Biochemist: The target is an AAA domain-containing protein from Gammaproteobacteria, possibly just one domain of it: MHTLAFYNLKGGVGKTAAAVNLAWCAAQDGLTTCLWDLDPQGAASWYLRDTTGLEVKAKKLLKGKNALENQVRATELPGLDLIPADTTYRHLDLLFEQSDKPREILAKLVSPLADRYHLLVLDCPPSFSRLSENVFALSDAVAVPLIPTPLSIRAFSQVSEFLQQKQLDRGQLFPFFSMVDKRRMLHRQWLEAPPAELPNLLSAYVPYASAVEQMGQHQSPVNQFAAHSPAAAAYQALWEELRVYLRLV

The starting nanobody, numbered sequentially along its chain, is: QVQLQESGGGLVQAGGSLRLSCAASGSIGRILSMGWYRQAPGKEREQVAGIFRGGNTIYADSVKGRFTISRDNDTVYLQMNSLKPEDTAVYYCAALVLYYGPRPTVYVYWGQGTQVTVSS

Where does it sit?

Structural biologist: On a helical stretch of the target and an adjoining loop. The loop's His228 hydrogen-bonds to nanobody Ser33 and Tyr37, with Ala94 and Val108 alongside. CDR3 covers the helix from target Ala233 to Glu241, while CDR2 meets target Asn223, Gln224 and Ala227. All structures and outcomes here are computed, with no experimental check.

Biochemist: What does L96M/P102R do in CDR3?

Structural biologist: It is predicted to bind far worse. Leu96 rests on target Ala233, and Pro102 has no lasting contact. The mutant cannot be placed reliably, so its contacts offer no explanation.

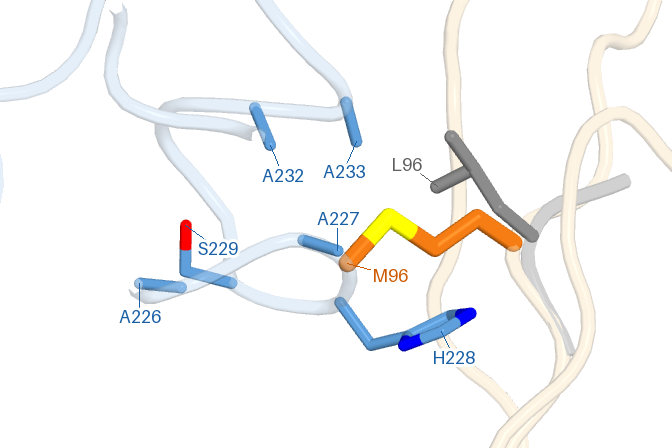
L96M overlaid on the earlier pose near target His228 and Ala233, with the old side chain gray, the new orange and target residues blue. Throughout, dashed lines are the polar contacts of just the one model drawn; the description keeps to bonds found in a majority of the models.

Biochemist: And L32G/L98E?

Structural biologist: Predicted binding is far worse, with no dependable pose. Leu32 in CDR1 lies against target Gln236, and Leu98 against target Glu240. Glycine removes the first side chain, and glutamate may be repelled by Glu240.

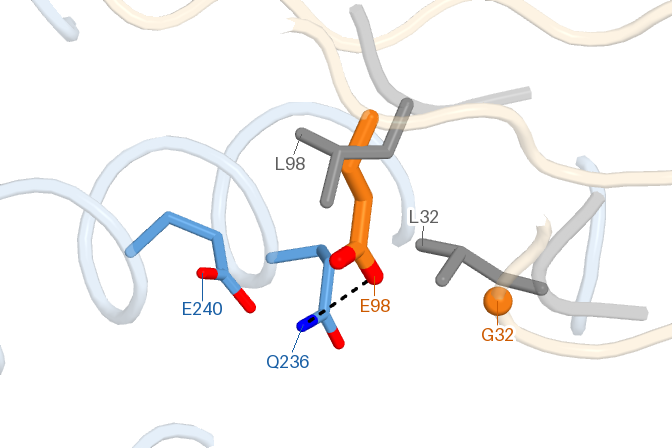
L98E and L32G with target Gln236 and Glu240.

Biochemist: How does L32T/S33K/L96Y/Y100G fare?

Structural biologist: Far worse in the prediction, and its placement is uncertain. Lysine replaces the serine bonded to target His228, and tyrosine brings a ring toward target Ala233. Either might crowd the interface, while shrinking Leu32 and Tyr100 could cost contact.

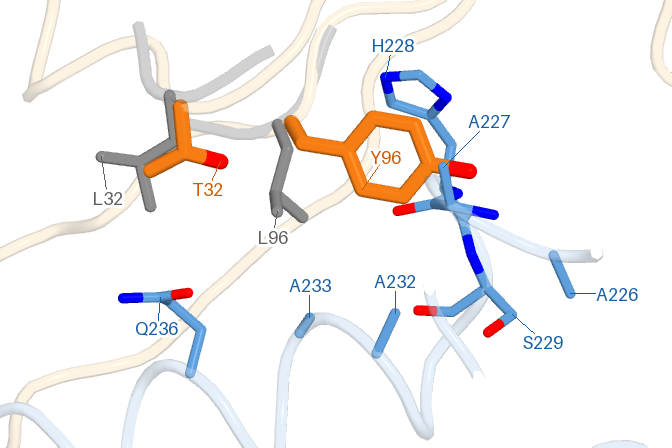
L96Y and L32T overlaid on the earlier pose near target His228, Ala233 and Gln236.

Biochemist: What about L32F/S33T?

Structural biologist: This too is predicted to bind far worse, without a clear pose. Threonine keeps a hydroxyl, but its extra methyl may disturb the bond to target His228. Phenylalanine could also fit poorly against target Gln236.

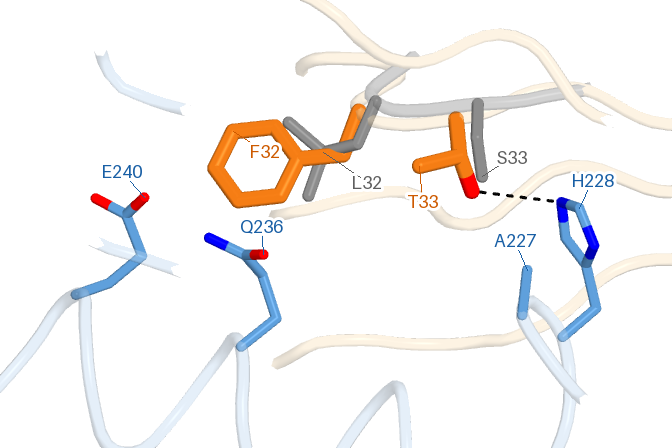
L32F and S33T with target Ala227, His228, Gln236 and Glu240.

Biochemist: And A95H/L96H?

Structural biologist: It is predicted to bind about equally well, but in a different pose. Position 95 loses its faint contact with target His228, and position 96 moves from target Ala233 to Val244. That says little about histidine in the original arrangement, and the starting sequence remains the working design.

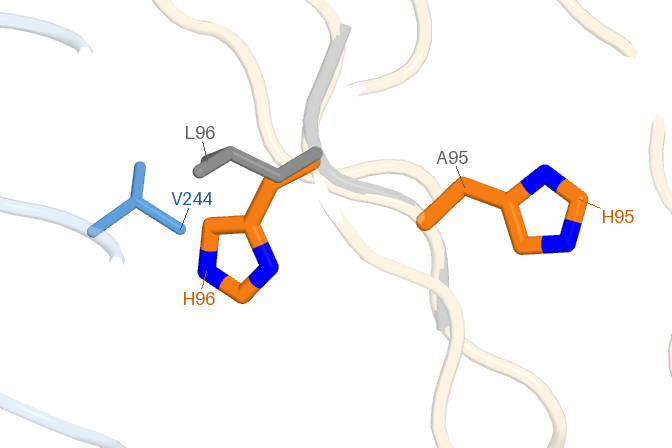
L96H and A95H with target Val244, the old binder overlaid on the new pose.

Biochemist: What happens with F52I/A94I?

Structural biologist: The mutant is expected to bind far worse and has no trustworthy placement. Phe52 in CDR2 covers target Asn223 and Ala227, and Ala94 adjoins target His228. Isoleucine may offer too little surface at 52 or too much bulk at 94.

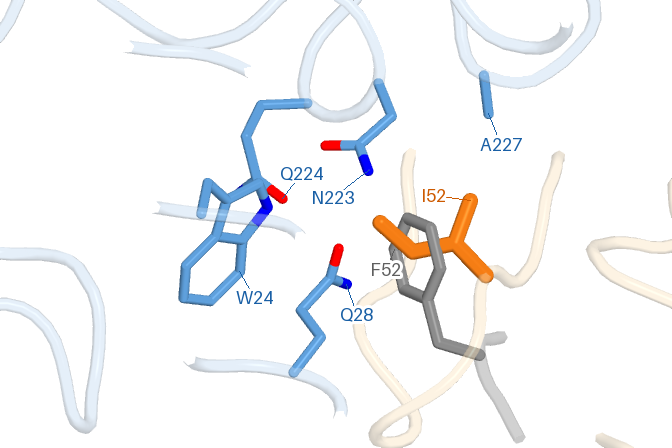
F52I with target Gln28, Asn223, Gln224 and Ala227.

Biochemist: How about R53I/L96M/Y100R/P102R?

Structural biologist: It is predicted to bind better and becomes the working design. Flexible Met96 extends leucine's contact with target Ala233 to Ala232 and Gln236. Where Tyr100 only brushes target Glu240, Arg100 forms a salt bridge, despite the like charge of target Arg243 nearby. Positions 53 and 102 have no stable contact before or after. Since L96M/P102R alone fares badly, the rescue depends on R53I, Y100R or both; the salt bridge is a plausible reason.

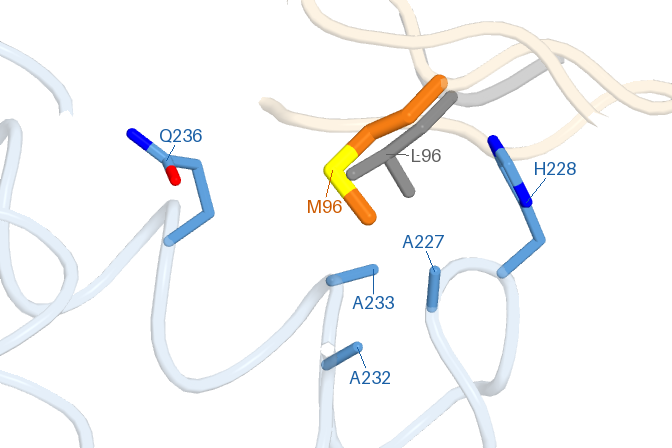
L96M with target Ala232, Ala233 and Gln236.

Biochemist: From there, what does F52H/I58L/A95L/M96S do?

Structural biologist: It is predicted to bind far worse. His52 keeps phenylalanine's contact with target Gln28 but loses Asn223 and Ala227. Ser96 gives up methionine's hold on the helix and only grazes the target loop. Leu58 still meets target Gln224, and position 95 stays marginal, so lost packing at 52 and 96 is the likelier cause.

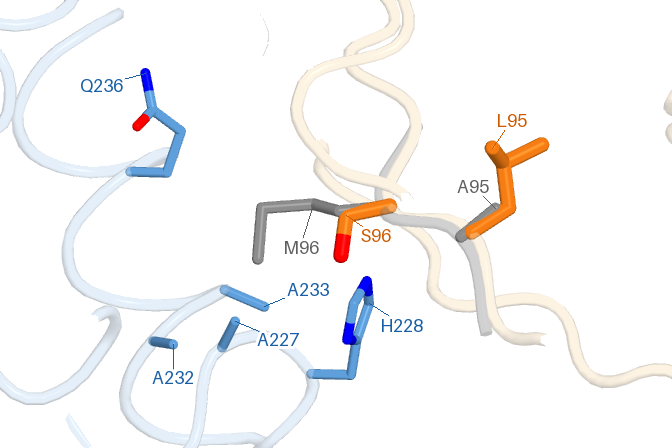
M96S and A95L with target His228, Ala232, Ala233 and Gln236.

Biochemist: And A94F/R100G?

Structural biologist: Far worse predicted binding, with the pose unresolved. Glycine cannot bridge to target Glu240, and phenylalanine may be too large for alanine's place beside target His228.

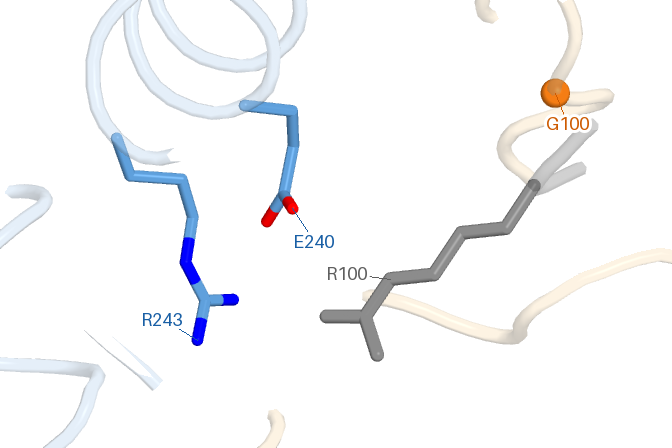
R100G with target Glu240 and Arg243.

Biochemist: What about R100K/V106L?

Structural biologist: It is modelled as binding far worse, again without a reliable pose. Lysine keeps the charge but may lack arginine's geometry for target Glu240. Val106 nestles against target Ala233, Gln236 and Ala237, where leucine may be too long.

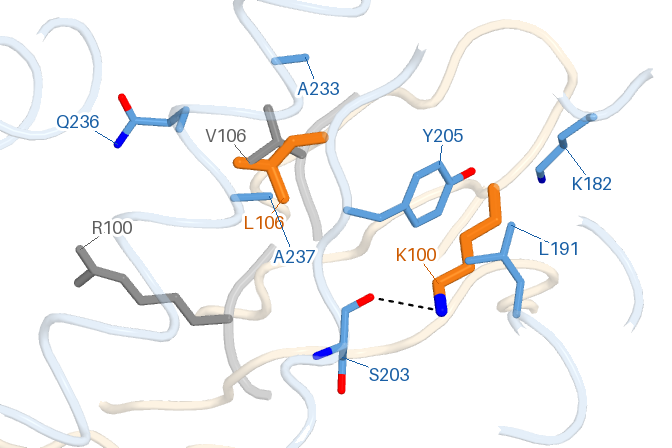
V106L and R100K with target Ala233, Gln236 and Ala237 among the residues drawn.

Biochemist: How does G54S/N56T fare in CDR2?

Structural biologist: It is predicted to bind better, and both mutations join the working design. Ser54 gains a faint touch on target Gln28, while Thr56 loses asparagine's faint touch on target Trp24. Such small changes don't explain the gain.

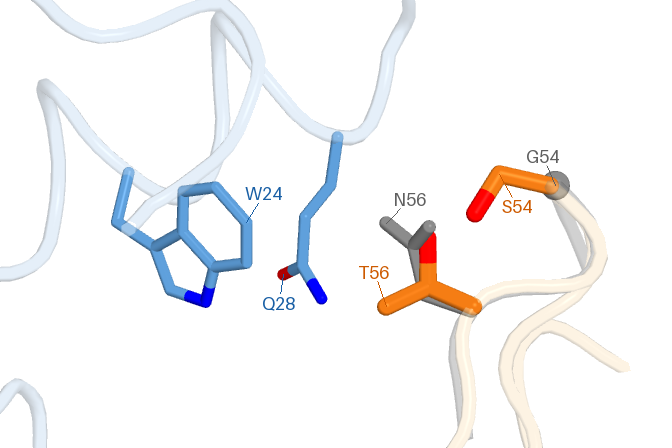
N56T and G54S with target Trp24 and Gln28.

Biochemist: And R103L/Y107E in CDR3?

Structural biologist: This pair is predicted to bind better and is carried forward too. Position 103 just skims target Ser203 with either side chain, and 107 has no persistent contact. The nanobody becomes more negative, but the contacts reveal no reason for the improvement.

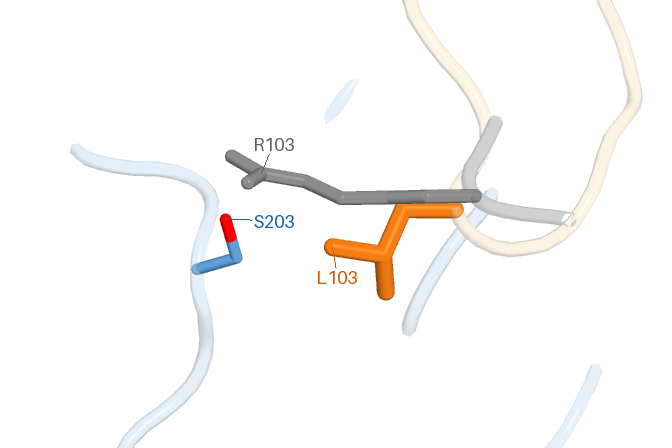
R103L with target Ser203.

Biochemist: What does L32K/S33G/I58L/P104Y do?

Structural biologist: It is expected to bind far worse, and no pose is convincing. Glycine removes the hydroxyl from Ser33, which bonds to target His228 through both side chain and backbone. Tyrosine replaces a compact proline against target Glu240, possibly reshaping CDR3. The contacts of Leu32 and Ile58 with target Gln236 and Gln224 may suffer too.

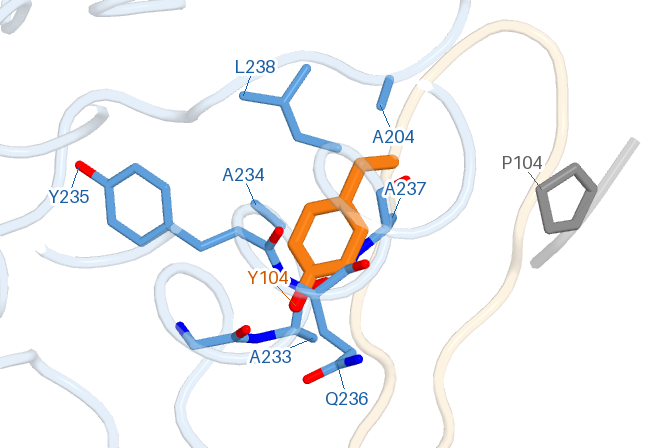
P104Y overlaid on the earlier pose near target Ala233, Gln236 and Ala237.

Biochemist: And M34H/V106F?

Structural biologist: The prediction is far worse binding, with uncertain placement. Met34 hardly reaches target His228, though replacing it could disturb the nanobody's core. Phenylalanine may overfill valine's place against target Ala233 and Ala237.

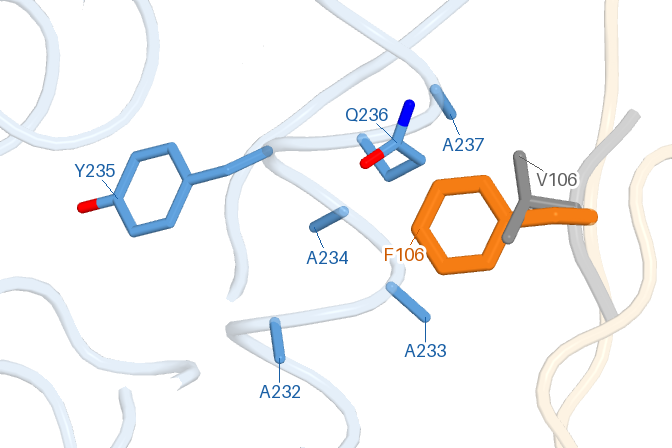
V106F overlaid on the earlier pose near target Ala233, Gln236 and Ala237.

Biochemist: How about R30G/S54D/A94S/L98F?

Structural biologist: It is predicted to bind far worse and cannot be positioned reliably. Arg30 has no regular partner and Ser54 only brushes target Gln28. Suspicion falls more on polar serine beside target His228 or a rigid ring against target Glu240, though neither is isolated.

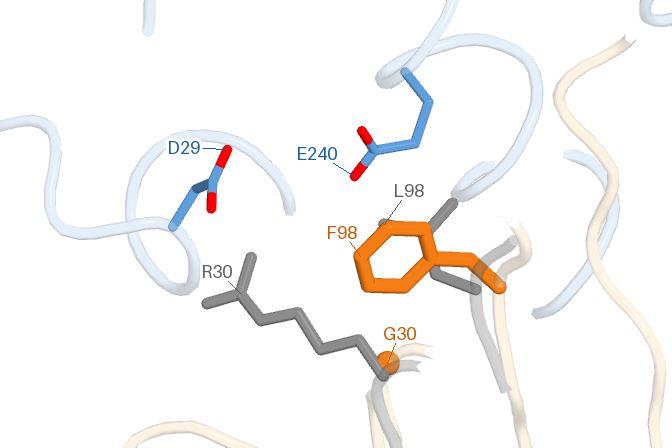
L98F and R30G overlaid on the earlier pose near target Asp29 and Glu240.

Biochemist: What happens with L32Y/S33T/L98F/V106T?

Structural biologist: Computed binding is far worse, with no settled pose. It alters the partners of target Gln236, His228 and Glu240 together, and puts a hydroxyl against the helix's alanines. S33T and L98F both recur from earlier losing mutants, but always in company.

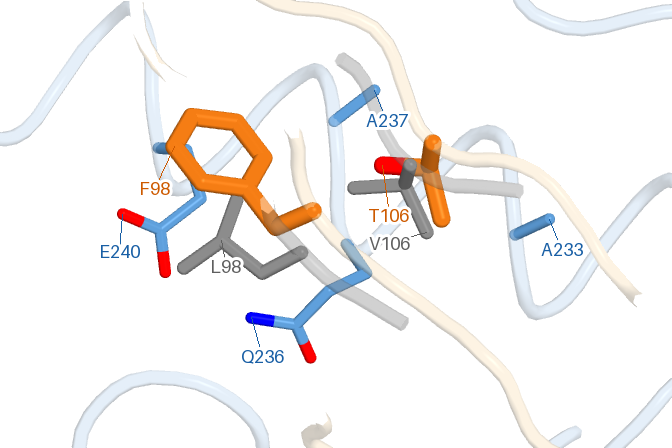
V106T and L98F with target Ala233, Gln236, Ala237 and Glu240.

Biochemist: And L32Y/F52W/A95V/V106S?

Structural biologist: It is predicted to bind worse, so the working design stands. Tyr32 keeps the contact with target Gln236, Trp52 adds target Ala227 to Gln28 and Asn223, and Val95 stays marginal. Ser106 still meets Gln236 but trades packing against target Ala233 and Ala237 for hydrogen bonds to their backbone. Leu98 also reaches Gln236, and Arg100 gains a salt bridge to target Asp29 while lying against Glu240. These additions may not repay the lost nonpolar contact.

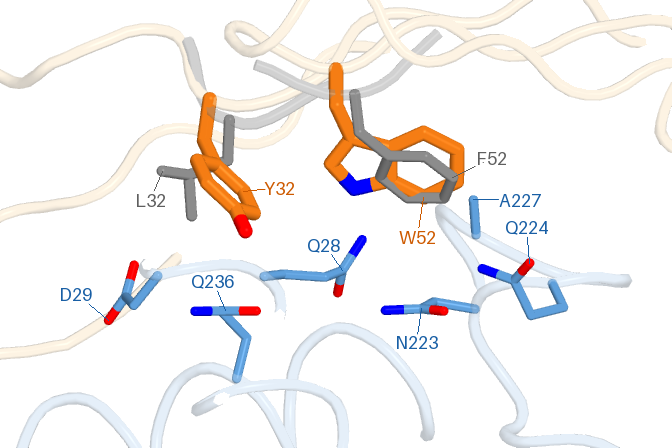
F52W and L32Y with target Gln28, Asn223, Ala227 and Gln236.

Biochemist: Which design is best overall?

Structural biologist: The one carrying R53I/G54S/N56T/L96M/Y100R/P102R/R103L/Y107E, which is predicted to bind far better than the start, with a confidently modelled interface.

Its sequence is: QVQLQESGGGLVQAGGSLRLSCAASGSIGRILSMGWYRQAPGKEREQVAGIFISGTTIYADSVKGRFTISRDNDTVYLQMNSLKPEDTAVYYCAAMVLYRGRLPTVEVYWGQGTQVTVSS

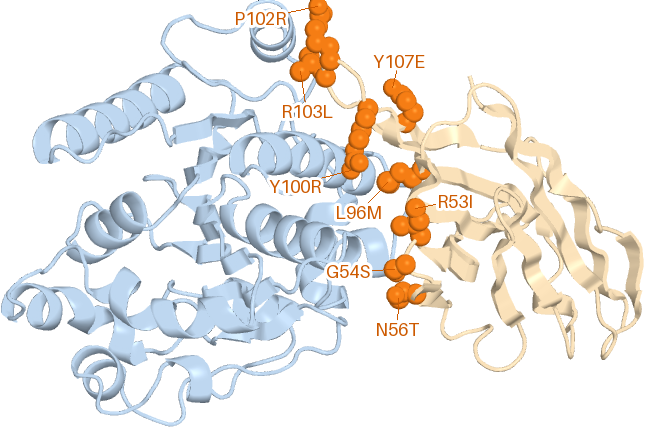
The final complex, with the target pale blue, the nanobody pale orange and the changed side chains as orange spheres.

Biochemist: So what does this target want from a binder?

Structural biologist: The predictions favor enclosing target His228, with hydrogen bonds from nanobody Ser33 and Tyr37 and small nonpolar neighbors, Ala94 and Val108. Nanobody Gln47 bonds to the backbone of target Ala227, while aromatic Phe52 and aliphatic Ile58 cover target Gln28, Asn223 and Gln224.

Along the target's alanine-rich helix, they favor modestly sized nonpolar side chains: Leu32, Met96, Leu98, Pro104 and Val106, with Arg100 pairing with target Glu240. Peripheral changes in CDR2 and CDR3 can also help, for reasons the contacts leave open.

They disfavor replacing Ser33, enlarging Ala94, making Val106 bulkier or polar, and putting an acid at 98 opposite Glu240. Every mutation comes in combination, so these are trends rather than verdicts on single residues.